Fitting a small helical binder to ribosomal protein L6

A surface that mixes hydrocarbon with charged and polar groups poses a double problem: a binder must cover the nonpolar parts closely while compensating the polar groups for the water it displaces. The site considered here, on the bacterial 50S ribosomal protein L6, was of this kind, with leucine, alanine and methionine lying among lysines, asparagines and glutamines. The structures and the effects on binding described below all came from computational prediction, and none was measured.

The target sequence was: MARASFKPISIPSGVSFSQTENGYVFKGPKGSVDVVFVPGISLKGEKSDIQLSYSSRPENKAMLGLAVALVKNAISGVTEGFSKVLTLRGTGFKVQKEDSKLTFTIGYSHPIVYPLPKGIDAEIFEPKARDDKEWIADITIKGVDKQLVGQVAAEIRRYRPPDPYKGKGLRYKNEHVRRKLGKRAAGAE

The starting design, a minibinder of 66 residues, was: PDEADLTPQERENRAMFREIIEFAVEDAGGDPALLRELIRIINFGMRAMVPKEARDRIVEEVLREQ

In silico complex, binder last:
């Protein structure tokens, strides 16, 4: 009980919340996010500060702590948003955005079209005057739902994961792609 | 993982996860079935906030310390 402190959560201006059947919806400049709690957890307090409490039992510190973490994450999502950046590498590869779709030309016989889910947007950055000819584009996936942002980025990356020998394909921008160094068999030839 | 490469938000999320697992140990009161259920719920709830590899390591560390 007394060890952990669940300090009041500050609600930024421009963020509101309302109760749903299984939790709360947080709304902000970037959109809205549903947060689902285990039964018995409620928000108390006012516009600028809220506190979570467990209404049906005096002690459930783990579930209360989880709810606090989820609320903080939701507030970040609706105010700042979440993003993941993918890098497309490979001479001859291409990515285009048309409305809410990304179209990839990445070495297959037909282009691959990825429809962006509701609540997800993408931005394409194409380097103009660079010596790195293999760097085709950076794709920034954005949204208010961190899990969905991550899922979309992972689904896109799976279209052409980086080649372990040449590094062509789609990778997370900060992903370190180790080249597999083929060990020549000693004495084999 | 290299802690020097974590953003402040990533560090905070890992710290929150550890604290919540510690609470789960206390809440379970020595009941291993309850502890497993609490850990499963916490793992699912925070999967977007803390990568699986870090979550597994933190759980192992907390349980070893008990």

Each step made one or two replacements in the best design so far, called the reference, and was judged against it.

The first step combined N13D in the binder's first helix with G45Y in its second. Asn13 had only grazed the target's Lys146, and Gly45 had scarcely reached its Leu66 and Leu70. Against the starting design, the variant won on predicted affinity and became the reference. Asp13 formed a salt bridge with Lys146, while Tyr45 lay against both leucines and hydrogen-bonded to the backbone of target Phe37, although binder Met46 and Met49 drew away from target Ala69. Pairing a charge and covering a nonpolar patch could each have helped, and this step did not separate them.

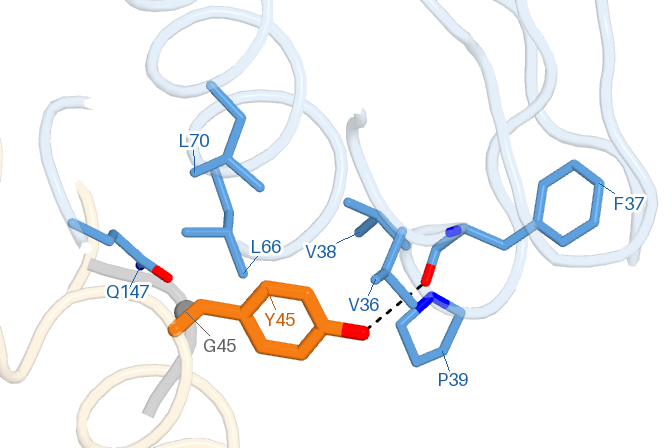
G45Y is shown with the old side chain in gray, the new one in orange, and target residues including Phe37, Leu66 and Leu70 in blue. Dashes in these pictures mark polar contacts in a single prediction; only those that persist from model to model count as bonds in the text.

A24L enlarged a first-helix alanine that had lightly touched target Ala62. Predicted affinity fell sharply, and the replacement was dropped. The binder could no longer be placed reliably on the target, leaving no contacts to interpret, but the position may have lacked room for a branched side chain.

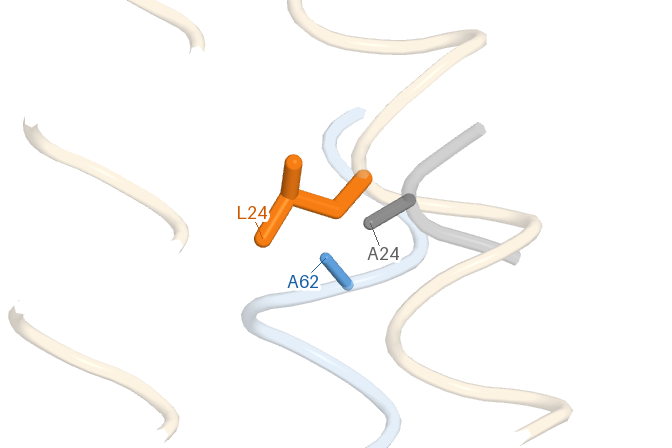
A24L is shown beside target Ala62.

A48G removed a methyl group in the loop after the second helix, where Ala48 had rested on target Gln147. The variant was predicted to bind better and was carried forward. Gly48 made only glancing contact with target Lys146, Gln147, Gly150 and Gln151, but its binder neighbor Arg47 now settled against Gln147. Glycine's small size or backbone freedom probably let the loop fit more closely.

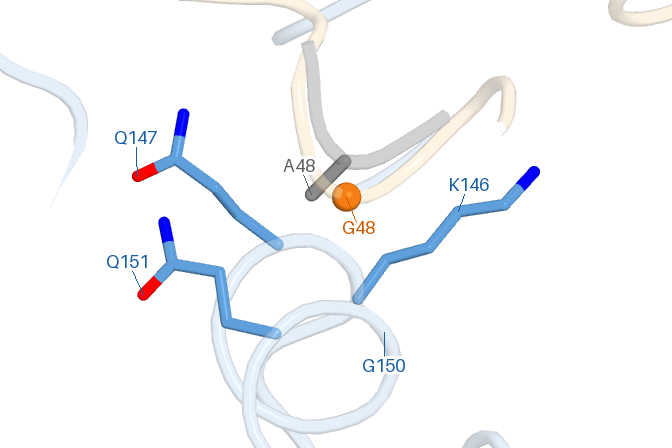
A48G is shown with target Lys146, Gln147, Gly150 and Gln151.

R47H replaced that neighboring arginine, which had both lain against target Gln147 and hydrogen-bonded to it. Against the reference, the variant roughly tied on computed affinity, so arginine stayed. His47 hydrogen-bonded to target Gln147 and Gln151, and the binder backbone at positions 47 and 48 also bonded to Gln147. Histidine could apparently fill the same polar role, though its additional bonds brought no net advantage.

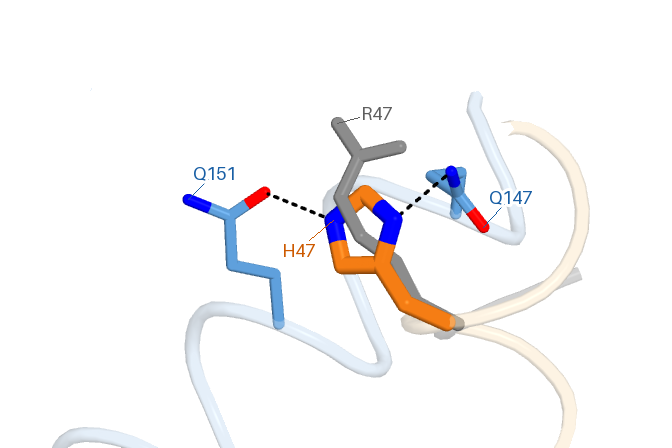
R47H is shown with target Gln147 and Gln151.

D13N restored the original asparagine where Asp13 had formed a salt bridge with target Lys146. Modelled affinity was reduced, and aspartate was kept. Asn13 hardly reached the lysine, and despite some new packing elsewhere, the binder also lost the salt bridge from its Glu10 to target Lys84 and the backbone hydrogen bond from its Tyr45 to target Gln147. Since aspartate and asparagine are nearly the same size, this reversal suggested that the charge itself had contributed to the first step's gain.

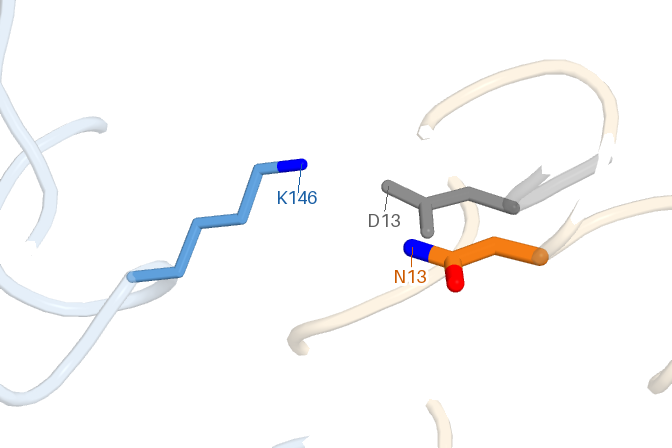
D13N is shown beside target Lys146.

D27V and I42L were made together. Asp27, in the first helix, had touched target Asn60 and Lys61 and hydrogen-bonded to the backbone of Lys61 and Ala62, while Ile42, in the second, had rested on target Met63. The variant was expected to bind far worse and was discarded. No dependable arrangement of the complex emerged. A carboxylate can satisfy exposed backbone amides at the start of a helix, as valine cannot, which made D27V a plausible cause, although I42L could not be excluded.

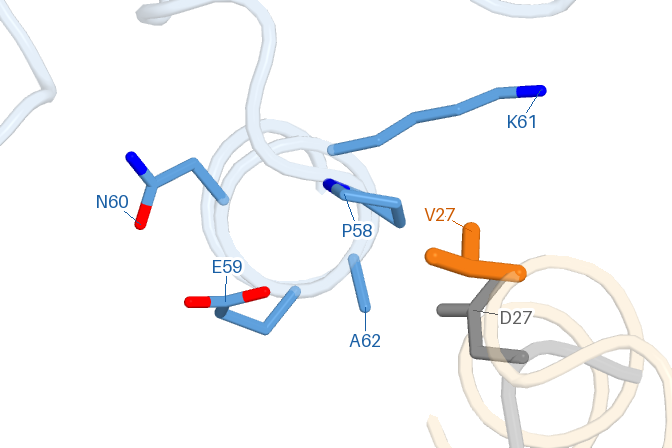
D27V is shown with the target stretch from Pro58 to Ala62.

E10L replaced a first-helix glutamate that had formed a salt bridge with target Lys84 and a hydrogen bond with target Asn174. The variant drew about level with the reference on predicted affinity and was not adopted. Leu10 kept only a faint contact with Lys84. The glutamate's interactions were perhaps worth little more than the hydration given up to make them.

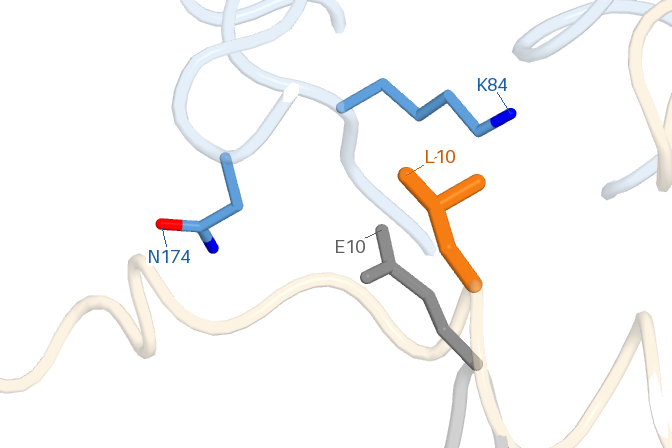
E10L is shown with target Lys84 and Asn174.

I20Y and F23Y placed two tyrosines in the first helix, where Ile20 had covered target Ala62 and Gly65, and Phe23 had covered Lys61 and Ala62. Computed affinity dropped steeply, and neither was kept. Both tyrosines hydrogen-bonded to the target backbone, Tyr20 at Gly65 and Tyr23 at Ala2. However, binder Met16 and Asp27 lost their packing against target Ala69 and Lys61, respectively, and Tyr45 switched its hydrogen bond from target Phe37 to Val36. The added bulk and polarity probably disturbed a close fit between helices, though the share of each replacement was unknown.

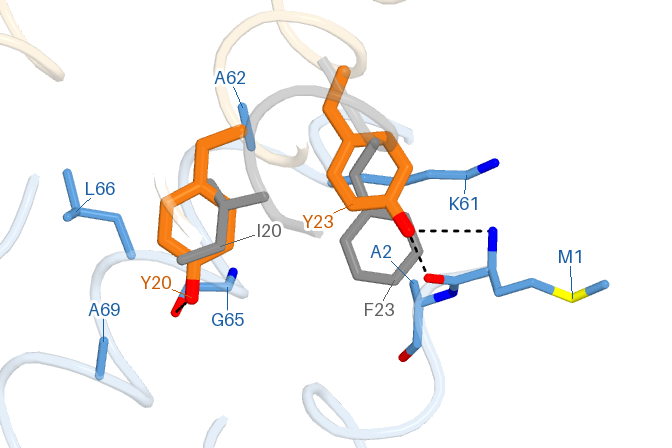
I20Y and F23Y are shown with target residues including Ala2, Lys61, Ala62 and Gly65.

F23W enlarged the same ring over target Lys61 and Ala62, and was paired with M46A, which shortened a second-helix side chain lying on target Leu66. The variant was predicted to bind about equally well, leaving the reference in place. Trp23 additionally reached target Gly65, whereas Ala46 had no lasting contact. Either both changes were mild, or a gain at one offset a loss at the other.

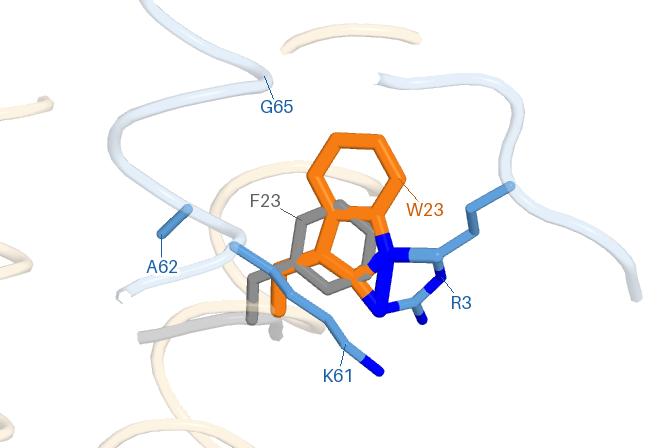
F23W is shown with target Arg3, Lys61, Ala62 and Gly65.

G48S added a small polar side chain where the loop glycine had skimmed target Lys146, Gln147, Gly150 and Gln151. Against the reference, the variant lost on modelled affinity, so glycine remained. Ser48 leaned on Gln147, and binder Arg47 ceased to do so. This echoed the arrangement with alanine, suggesting that even a small side chain here kept the arginine from its preferred position.

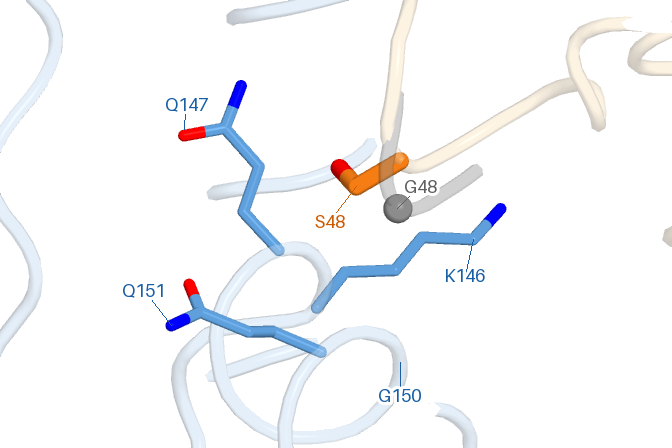
G48S is shown with target Lys146, Gln147, Gly150 and Gln151.

E10A and R47A trimmed two charged side chains, Glu10 having engaged target Lys84 and Asn174, and Arg47 target Gln147. Predicted affinity declined, and the pair was set aside. Ala10 made no persistent contact and Ala47 only brushed Gln147. The binder also shifted, and its Tyr45 lost the hydrogen bonds to target Phe37 and Gln147. Because E10L had been tolerated, removal of the arginine seemed the likelier cause, though it was not isolated here.

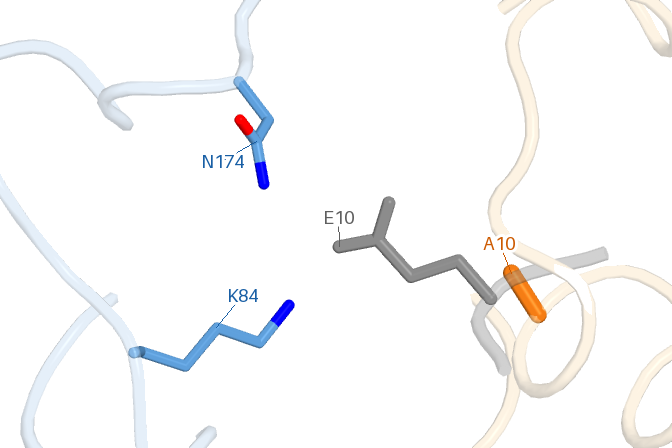
E10A is shown with target Lys84 and Asn174.

R47M changed the arginine alone, putting a long nonpolar side chain where it had bonded to and rested on target Gln147. The variant was expected to bind worse and was not retained. Met47 hardly met Gln147, binder Tyr45 again lost both hydrogen bonds, and the salt bridge from Glu10 to target Lys84 disappeared. Together with the histidine result, this implied that position 47 needed hydrogen-bonding ability more than length.

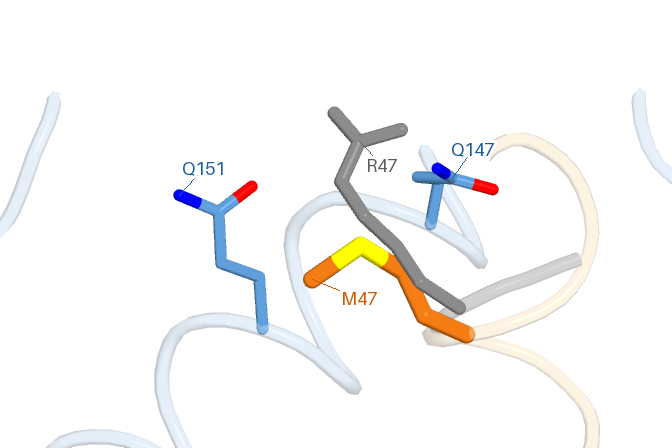
R47M is shown with target Gln147 and Gln151.

I42W and R47T altered the isoleucine that had lain on target Met63 and the arginine that had held target Gln147. The variant lost heavily to the reference on computed affinity and was abandoned. Its position on the target was too uncertain for contacts to explain the result. Tryptophan may have been too bulky, threonine too short to replace the arginine's bond, or both.

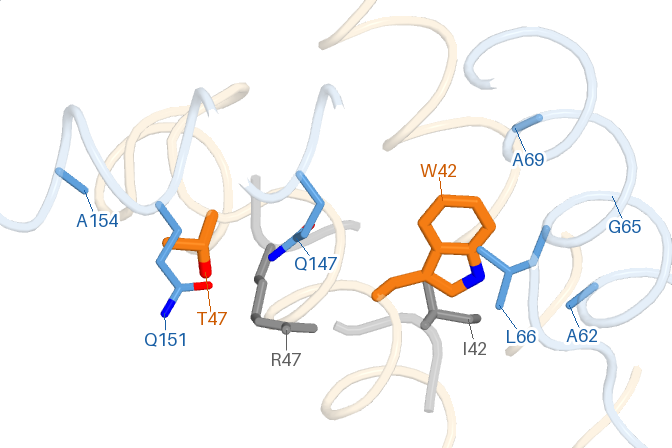
I42W and R47T are shown with target residues including Ala62, Leu66, Gln147 and Gln151.

M46Y introduced an aromatic ring where methionine had touched target Leu66. Predicted affinity was essentially unchanged, and methionine stayed. Tyr46 covered the same leucine, while binder Tyr45 lost its bond to target Phe37 and Arg47 its packing against target Gln147. As the alanine-containing variant had also suggested, position 46 appeared undemanding.

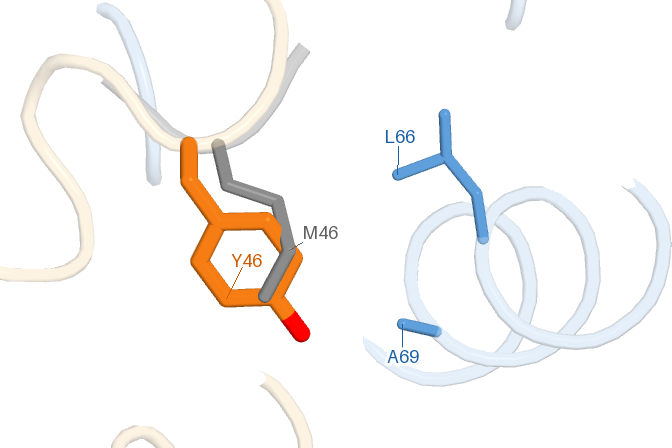
M46Y is shown with target Leu66 and Ala69.

Q9E in the first helix was combined with M49W in the loop. Gln9 had just reached target Lys146, and Met49 had lain against it. The variant was predicted to bind better and became the reference. Glu9 joined Asp13 in pairing with Lys146, and Trp49 spread across target Ala69, Leu70, Asn73, Lys146 and Gln147. Binder Leu38 also gained contact with target Asn60 and Met63, and Arg47 bonded to target Gln151. Both the added charge pairing and an indole spanning two target helices were plausible contributors, but neither was tested alone.

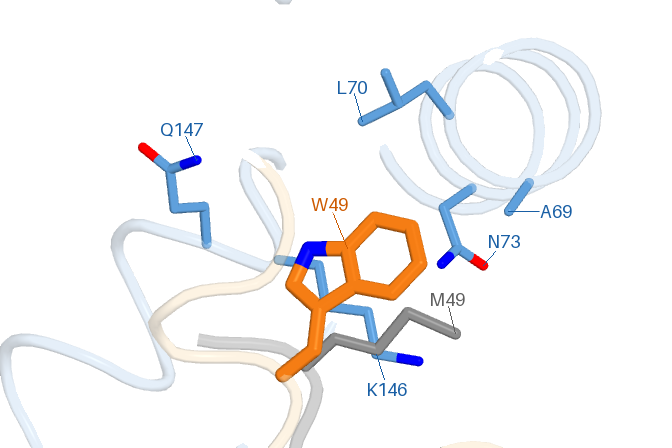
M49W is shown with target Ala69, Leu70, Asn73, Lys146 and Gln147.

G48S and W49Q changed adjacent loop residues, the glycine that had lightly met the target helix around Gln147 and the tryptophan that had reached from there to Ala69, Leu70 and Asn73. Against the new reference, the variant lost on predicted affinity and was dropped. Ser48 pressed on target Gln147, Gly150 and Gln151, while Gln49 hydrogen-bonded to Asn73 and touched Lys146 but no longer covered Ala69 or Leu70. The lost nonpolar contact may have mattered, although serine had already been unfavorable by itself.

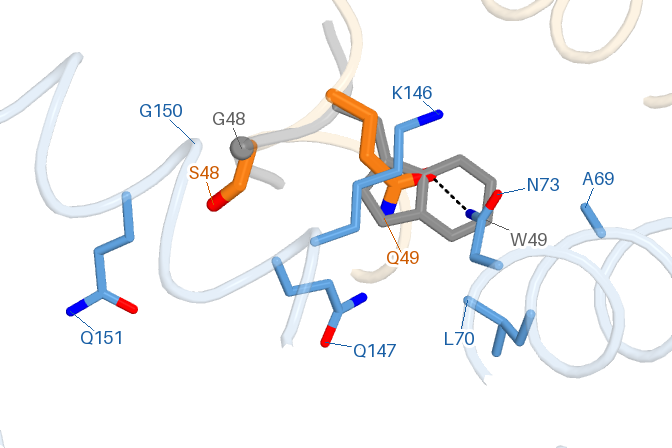
G48S and W49Q are shown with target residues including Ala69, Leu70, Asn73 and Gln147.

L38Y replaced a second-helix leucine that had rested on target Asn60 and Met63. Modelled affinity stayed about the same, and leucine was retained. Tyr38 hydrogen-bonded to Asn60 in place of that packing, apparently an even exchange.

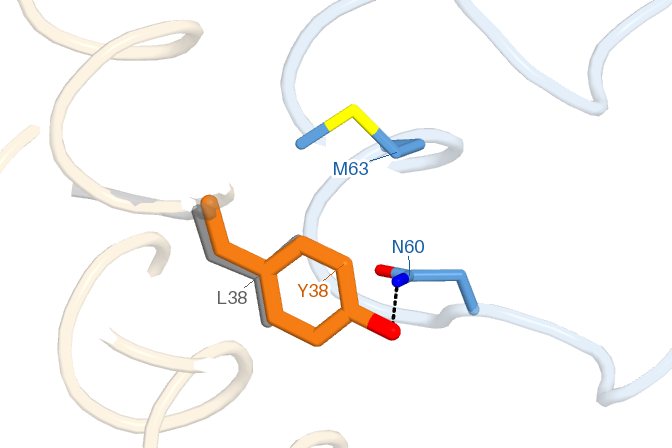
L38Y is shown with target Asn60 and Met63.

The best design overall therefore carried Q9E, N13D, G45Y, A48G and M49W. It was predicted to bind far better than the starting design, and its interface was modelled with confidence.

Its sequence was: PDEADLTPEEREDRAMFREIIEFAVEDAGGDPALLRELIRIINFYMRGWVPKEARDRIVEEVLREQ

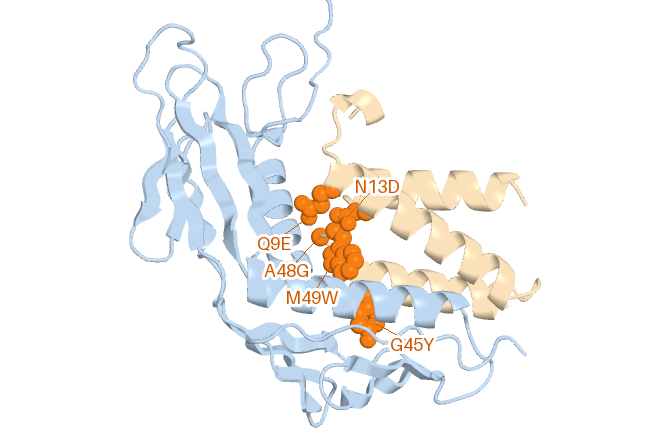
The whole final complex is shown with the target in pale blue, the binder in pale orange, and the side chains that differ from the start as orange spheres.

Taken together, the predictions favored a binder that covered the target's nonpolar helix face and paired with the polar groups around it. In the best design, the large aromatics Tyr45 and Trp49 together covered target Leu66, Ala69 and Leu70, and the acids Glu9 and Asp13 met target Lys146, although only Asp13 among these was tested separately. Single replacements also supported glycine at binder position 48 and a hydrogen-bonding side chain, arginine or histidine, at position 47, facing target Gln147 and Gln151. Around target Lys61 to Gly65, the predictions favored keeping the binder's Ile20, Ala24 and Ile42, an aromatic ring at 23 and the backbone-binding Asp27, with all but Ala24 judged from paired changes.

Binder positions 10, 38 and 46 tolerated change without predicted benefit. The changes to avoid were added bulk at 24, a side chain at 48, a nonpolar residue at 47 and loss of the charge at 13, along with, less certainly, large rings at 20 or 42 and loss of the carboxylate at 27. New hydrogen bonds did not by themselves raise predicted affinity, which seemed to depend at least as much on preserving the close fit of the surrounding interface.